A single phenylalanine, on a loop of the bacterial CRISPR-associated endoribonuclease Cas2, sits ringed by hydrophobic side chains from both halves of an antibody Fv. Cas2 is our target, and we follow that Fv as its interface changes.

The target: MQVLVIYDVENDRIRSKVANACKDYGLQRIQFSAFRGDLSANRMEELFFRLKKILGVDKGNIQMYPMCEKDLKQARGTES

The starting design: VH: QVQLVQSGSEVKKPGASVKVSCKASGYTFKNYVISWVRQAPGQGLEWMGWIYEEEDLKKYGNNLQGRVTVTTDTSTATAYMEVRSLTSDDTAVYYCARQGVTSLRYKGYVWGQGTLVTVSS VL: DVVMTQSPLSLPVTLGQPASISCRSSQSLLLGGINGFLNWFQQRPGQSPRRLIYKTSERDSGVPDRFSGSGSGTTFTLKISRVEAEDVGIYYCMQTVQLKFTFGQGTKVEIK

In silico complex, binder last:
Amino acid sequence: MQVLVIYDVENDRIRSKVANACKDYGLQRIQFSAFRGDLSANRMEELFFRLKKILGVDKGNIQMYPMCEKDLKQARGTES
Amino acid sequence: QVQLVQSGSEVKKPGASVKVSCKASGYTFKNYVISWVRQAPGQGLEWMGWIYEEEDLKKYGNNLQGRVTVTTDTSTATAYMEVRSLTSDDTAVYYCARQGVTSLRYKGYVWGQGTLVTVSS
Amino acid sequence: DVVMTQSPLSLPVTLGQPASISCRSSQSLLLGGINGFLNWFQQRPGQSPRRLIYKTSERDSGVPDRFSGSGSGTTFTLKISRVEAEDVGIYYCMQTVQLKFTFGQGTKVEIK
């Protein structure tokens, strides 16, 4: 299942930990504060729980989107 | 009073290299992205690359990745952009620009004054 | 690369009248339904560029409210509600949906 993680975290240390958690789960950076990749439903839940714990009481938001086939068709990128 | 001050104009011969500096002040240097943008005479803006020191990340434009290197020196709050193997097509004004990565830092997109690089034989 | 195409490339305007600049992308600038990856820049004669609009529709610091941005997906518009003499210059859209940024070719606004 394709998963998109988008975050907006002001604290530099916490923001770095969010990025590292996404990398630990094999997600690829697609924006300064967004990652995407393939996760099973179980690993998606594990990552979300970990991200929630990392954010804790700090100001910010983290959004995780499972991407269906329709969303993948609309999200186009090319590299040349 | 966020400010980016670039090095002075340069005249180079084809085949040489040029390294433009961009000294930052008024903010925490490592927490922002520095982009490099050029503009040939009478032409539009062309994004060349960026460096994001906090994450140790760089990205370059497709046509420039083989000849362009961006770097930083945190101790002097200075970004650098080097273009190798210059041709006359590289004659342009080169800009650095600072951009934020969070909602609170998006405002205040700041540009340097530009550095003219002229490549002529 | 995402190709950004501006229209018109030259826009003569009358002071006090509205102006509209279009920007079209070769692919969607939505990311997970988020419409936050189109920017507009202004370059006055002899000056460095200045960002006007970020996140498709948000005005940057110090930008007058006569400037507005709109659009989604592949089609975007910059509007000036009433053109002033200081609005002369070249306007660029830029996408940041990908980490390799691209500009449109520019729209030159001048007073006729």

Every structure and every shift in binding here is a computed prediction, unconfirmed by measurement. Numbering is sequential along each chain. Antibody residues carry VH or VL, and unlabelled ones belong to Cas2, so our phenylalanine is Phe32. Each variant is made from the working design, the best so far, and only an improvement replaces it.

We begin with VH p.Tyr52Ser + p.Thr102Trp. The tyrosine rests against Phe32, while the threonine hydrogen-bonds to Glu10 and touches Arg15. The prediction is that this variant plausibly binds far worse. It has no reliable pose, so a lost ring and added bulk both remain suspects.

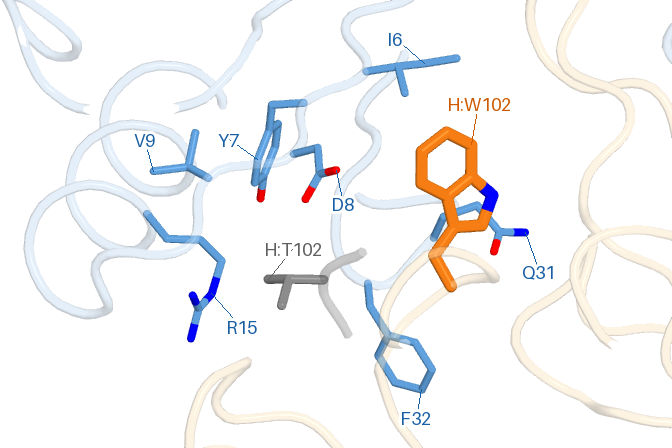
VH p.Thr102Trp is laid onto the earlier pose near Asp8, Arg15 and Phe32, with the old side chain gray, the new one orange and target residues blue. Only one of the repeated predictions is pictured each time, with dashes for its possible hydrogen bonds; the text counts only contacts that most of the models share.

Next comes VL p.Leu31Val + p.Gly32Glu, in CDR-L1. The leucine nestles against Leu4, Ile30 and Gln31, and the glycine grazes Leu4 and Tyr65. Carrying both substitutions, the antibody is expected to attach less firmly. Its placement is uncertain, and we cannot separate the shorter side chain from the new charge.

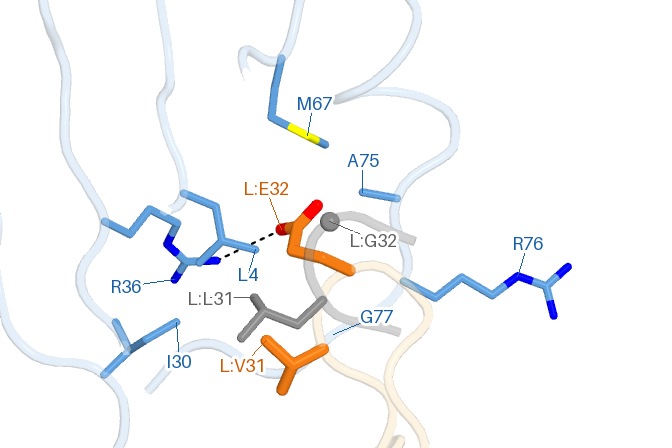
VL p.Leu31Val + p.Gly32Glu appears with Leu4, Ile30 and Arg36.

VL p.Leu31Tyr changes that same leucine alone. So here's the deal: predicted binding is far worse. Again no dependable pose emerges, but the patch around Ile30 may have too little room for an aromatic ring.

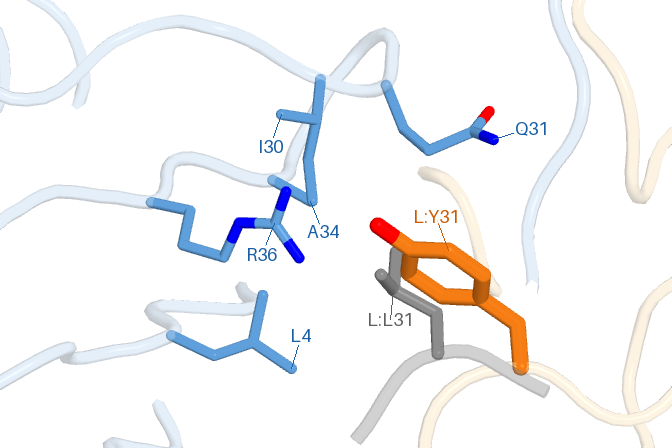
VL p.Leu31Tyr appears with Leu4, Ile30 and Gln31.

VH p.Glu54Gln, in CDR-H2, replaces a glutamate that forms a salt bridge with Arg15 and lies near Asp12. Owing to this substitution, the modelled complex strengthens, and this becomes the working design. Glutamine hydrogen-bonds to Arg15 and the backbone of Asp12, although VL Leu31 leaves Leu4. The neutral amide probably relieves repulsion from Asp12 while keeping the same reach.

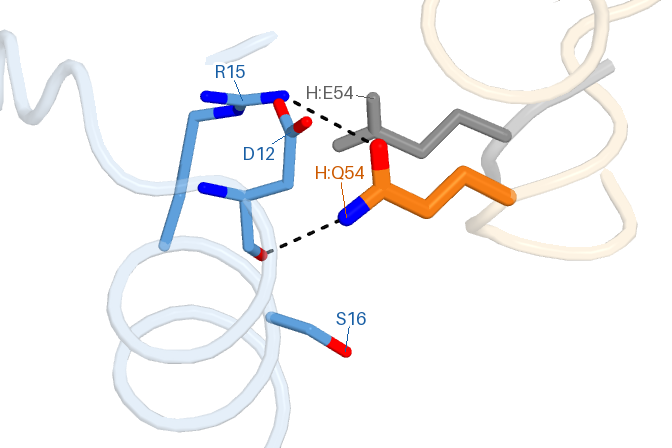
VH p.Glu54Gln appears with Asp12, Arg15 and Ser16.

VL p.Val97Ala trims a CDR-L3 residue whose backbone hydrogen-bonds to Gln31. Predicted affinity is roughly maintained, so valine stays. Alanine makes the same bond, which suggests that the main chain does the work here.

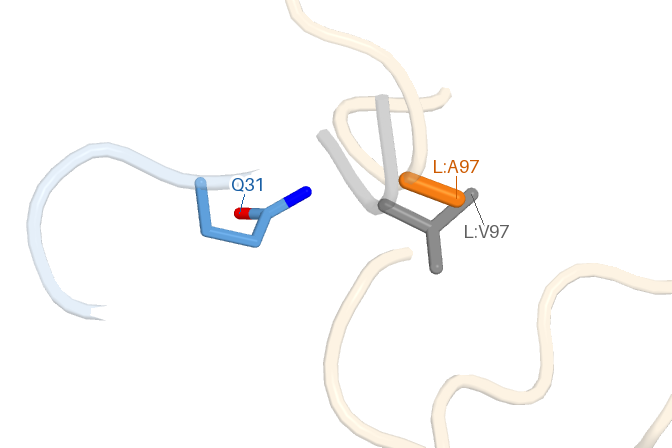
VL p.Val97Ala appears beside Gln31.

Now take VH p.Gln54Lys + p.Leu104Arg. The glutamine bonds to Asp12 and Arg15, and the leucine, in CDR-H3, leans on Glu10. Computed binding is on par with the working design, which we keep. Lysine touches Asp12 and arginine touches Glu10, but neither forms a salt bridge, perhaps explaining why positive charge buys nothing overall.

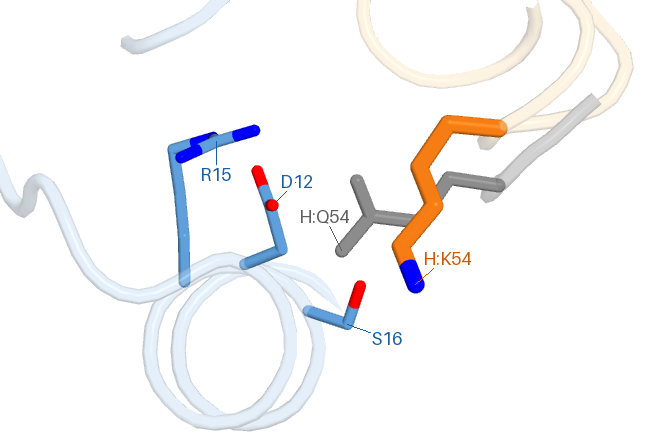
VH p.Gln54Lys appears with Asp12, Arg15 and Ser16.

VH p.Gln54Ser + p.Thr102Asn changes that glutamine along with the threonine that contacts Glu10 and Arg15. As modelled, the antibody plausibly binds worse. Serine makes no lasting contact, and asparagine only brushes the target. VH Val101 gains a backbone bond to Ser33, but VH Arg105 loses its Glu10 salt bridge and VL Leu31 leaves Gln31. A thinner polar network is the likely cost.

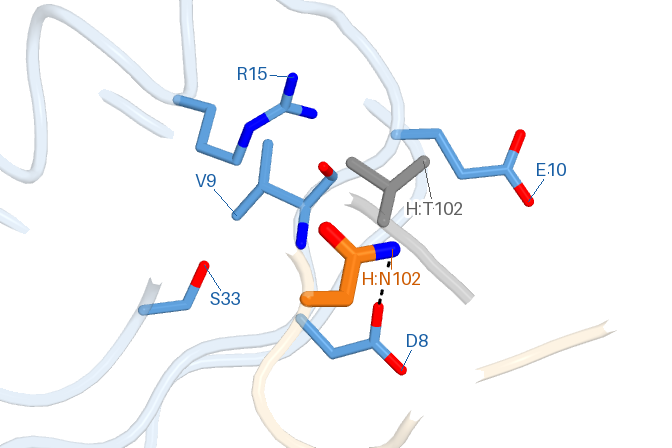
VH p.Thr102Asn appears with Asp8, Glu10 and Arg15.

In VH p.Leu57Tyr + p.Val101Trp, the outgoing leucine lies along Arg29, and the valine against Arg15 and Phe32. Carrying these, the antibody is predicted to attach far less firmly. There is no trustworthy pose to inspect, though either larger ring could crowd the interface.

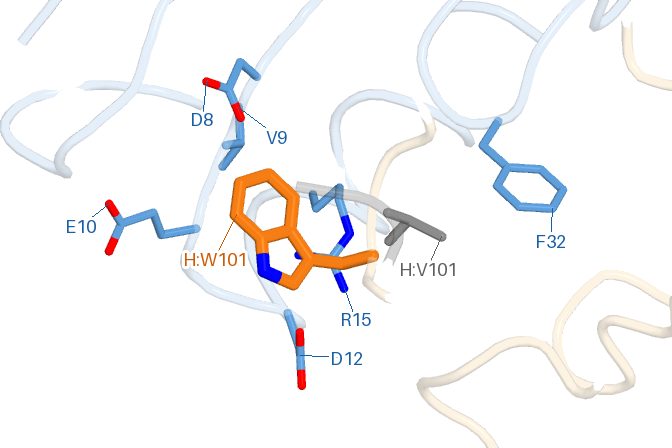
VH p.Val101Trp appears with Glu10, Arg15 and Phe32.

VH p.Gln99Phe + VL p.Gly36Arg alters residues that just skim Phe32 and Glu79, respectively. Here the computed verdict is much worse binding. The new phenylalanine meets Phe32, while the arginine finds no steady partner. These contacts do not explain the drop.

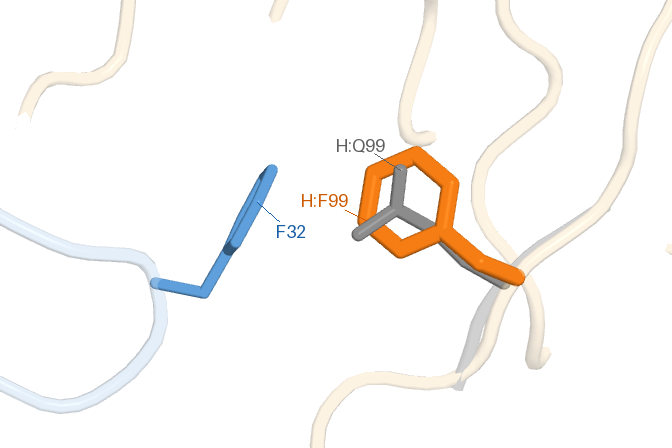
VH p.Gln99Phe appears beside Phe32.

Consider VH p.Asn31Ser + p.Leu104Glu. The asparagine, in CDR-H1, touches and hydrogen-bonds to Asp12, and the leucine rests on Glu10. With this pair, the predicted complex strengthens, and both substitutions join the working design. Serine keeps the Asp12 bond, while glutamate still touches Glu10 and adds a salt bridge to Lys59. Nearby, VH Gln54 and VH Glu55 bond to Ser16, giving up Arg15 and Lys23, respectively. Reaching Lys59 may offset having an acid beside Glu10, but neither substitution can claim the gain alone.

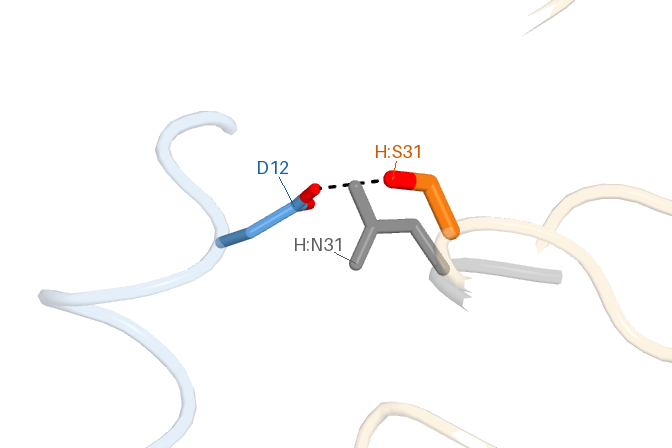
VH p.Asn31Ser appears beside Asp12.

VH p.Ser103Phe + VL p.Phe101Met replaces a serine that holds Asp8 through both backbone and hydroxyl, and a ring that touches Phe32. Predicted affinity decreases. Methionine still reaches Phe32, but only the backbone bond to Asp8 survives, and VL Val97 loses its bond to Gln31. The missing hydroxyl, a good partner for a carboxylate, may contribute.

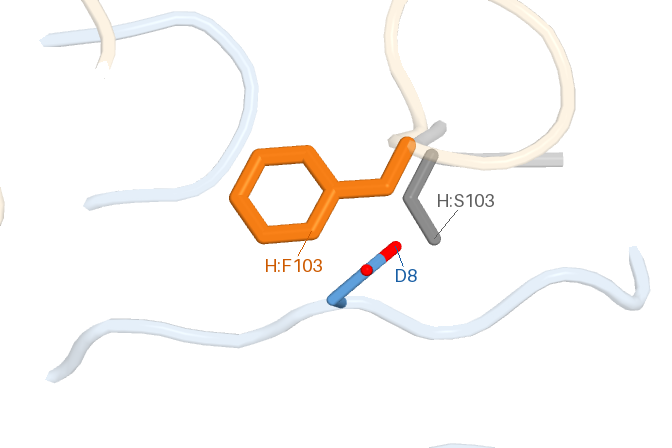
VH p.Ser103Phe appears beside Asp8.

VL p.Leu99Tyr changes a leucine spanning Arg29, Ile30, Gln31 and Phe32. Modelled binding is worse than that of the working design. Tyrosine adds a hydrogen bond to Arg29 but abandons Ile30 and Phe32, and the VL Val97 bond to Gln31 goes too. The new bond apparently cannot repay the lost hydrophobic fit.

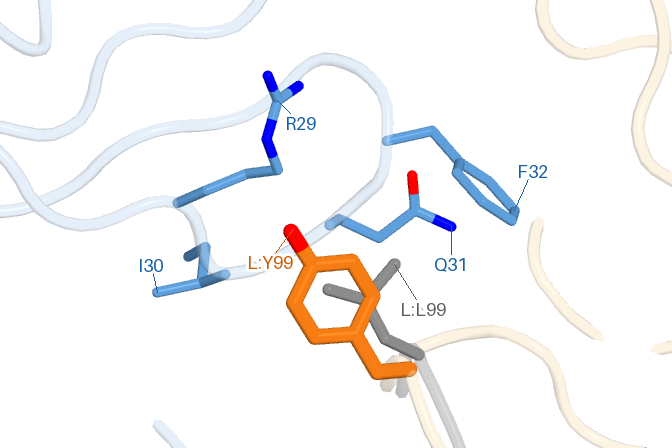
VL p.Leu99Tyr appears with Arg29, Ile30, Gln31 and Phe32.

We turn to VH p.Tyr52Trp + p.Arg105Tyr. The tyrosine touches Phe32 and by now bonds to Arg15. The arginine, though near Arg15, forms salt bridges with Glu10 and Asp12. By the prediction, this antibody plausibly binds worse. Tryptophan keeps only Phe32, the new tyrosine has no stable contact, and among other shifts VH Thr102 loses its Glu10 bond. Releasing the two acids probably outweighs the contacts regained elsewhere.

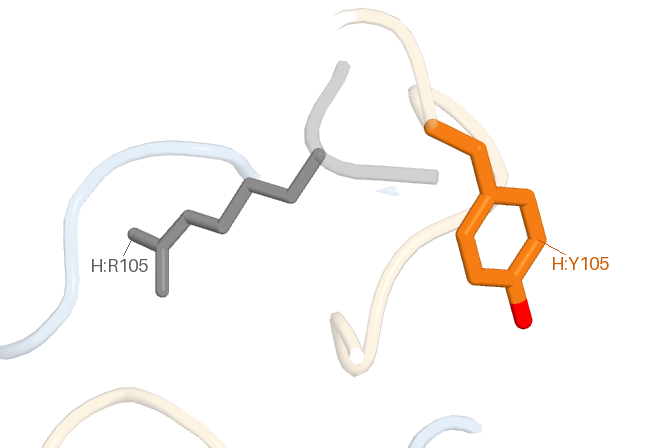
VH p.Arg105Tyr is shown with the old antibody laid onto the new pose and no target residue near enough to draw.

VH p.Trp50Ile + VL p.Phe101Asn removes two rings that flank Phe32. And the deal here? Predicted binding is about the same, so the working design stands. Isoleucine still meets Phe32, asparagine disengages, and CDR-L3 loses some hold on Ile30 and Gln31. VH Leu57 now reaches Phe32, which may compensate.

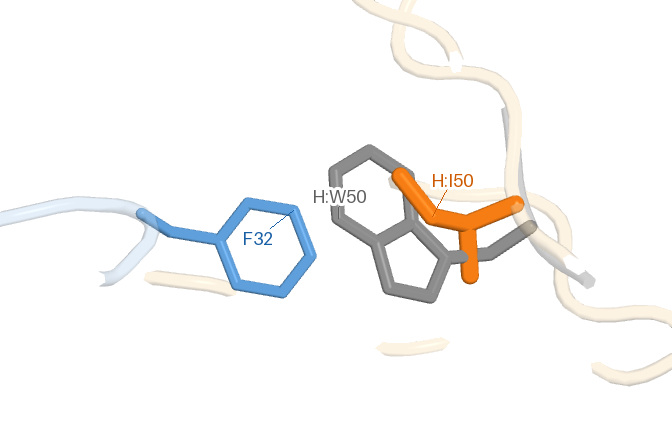
VH p.Trp50Ile appears beside Phe32.

VH p.Leu57Tyr + VL p.Phe101Leu revisits the leucine on Arg29 and the light-chain ring on Phe32. Owing to the pair, the modelled complex weakens greatly. Tyrosine stays on Arg29, but the new leucine holds nothing, VH Tyr52 loses Phe32, and VL Val97 loses Gln31. Both variants containing VH Tyr57 fare very poorly, which casts suspicion on it, though neither isolates it.

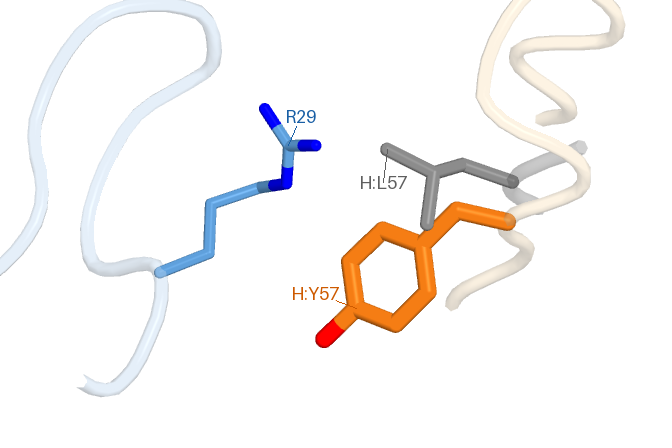
VH p.Leu57Tyr appears beside Arg29.

VH p.Gln54Glu restores the original acid where glutamine now touches Asp12 and bonds to Ser16. Expected affinity decreases. The Arg15 salt bridge returns, as does that of VH Glu55 with Lys23, but negative charge again sits beside Asp12, and hydrogen bonds to Ser16 and Arg15 disappear. This supports our earlier inference that an acid costs more here than its salt bridge earns.

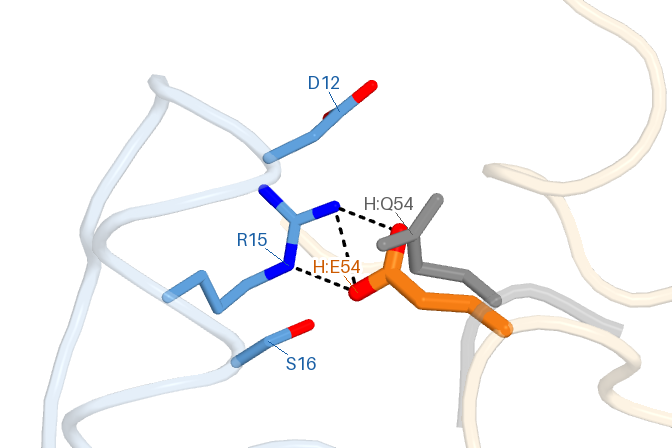
VH p.Gln54Glu appears with Asp12, Arg15 and Ser16.

The best design overall therefore carries VH p.Asn31Ser + p.Glu54Gln + p.Leu104Glu, with VL unchanged. It is predicted to bind far better than the start, with moderate confidence in the modelled interface.

Its sequence: VH: QVQLVQSGSEVKKPGASVKVSCKASGYTFKSYVISWVRQAPGQGLEWMGWIYEQEDLKKYGNNLQGRVTVTTDTSTATAYMEVRSLTSDDTAVYYCARQGVTSERYKGYVWGQGTLVTVSS VL: DVVMTQSPLSLPVTLGQPASISCRSSQSLLLGGINGFLNWFQQRPGQSPRRLIYKTSERDSGVPDRFSGSGSGTTFTLKISRVEAEDVGIYYCMQTVQLKFTFGQGTKVEIK

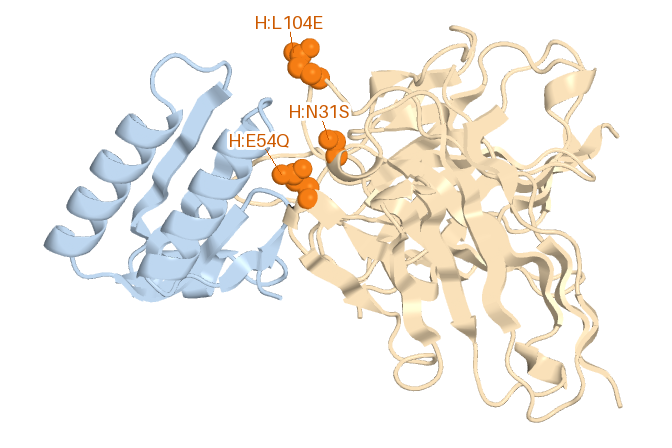
The whole final complex shows Cas2 in pale blue and the antibody in pale orange, with side chains that differ from the start as orange spheres.

So what does Cas2 want? From Arg29 to Phe32, the predictions favor a fitted hydrophobic surface, with leucines at VL 31, VL 99 and probably VH 57. VH Tyr52 and VH Val101 help enclose Phe32, while the rings at VH 50 and VL 101 appear replaceable in at least one combination.

On the polar side, they favor keeping small hydroxyl residues at VH 102 and VH 103 for Glu10 and Asp8, and arginine at VH 105 for Glu10 and Asp12. They prefer a neutral amide at VH 54, and serine at VH 31 together with a glutamate at VH 104 that reaches Lys59. They disfavor an acid beside Asp12, and bulky aromatics where smaller side chains already fit.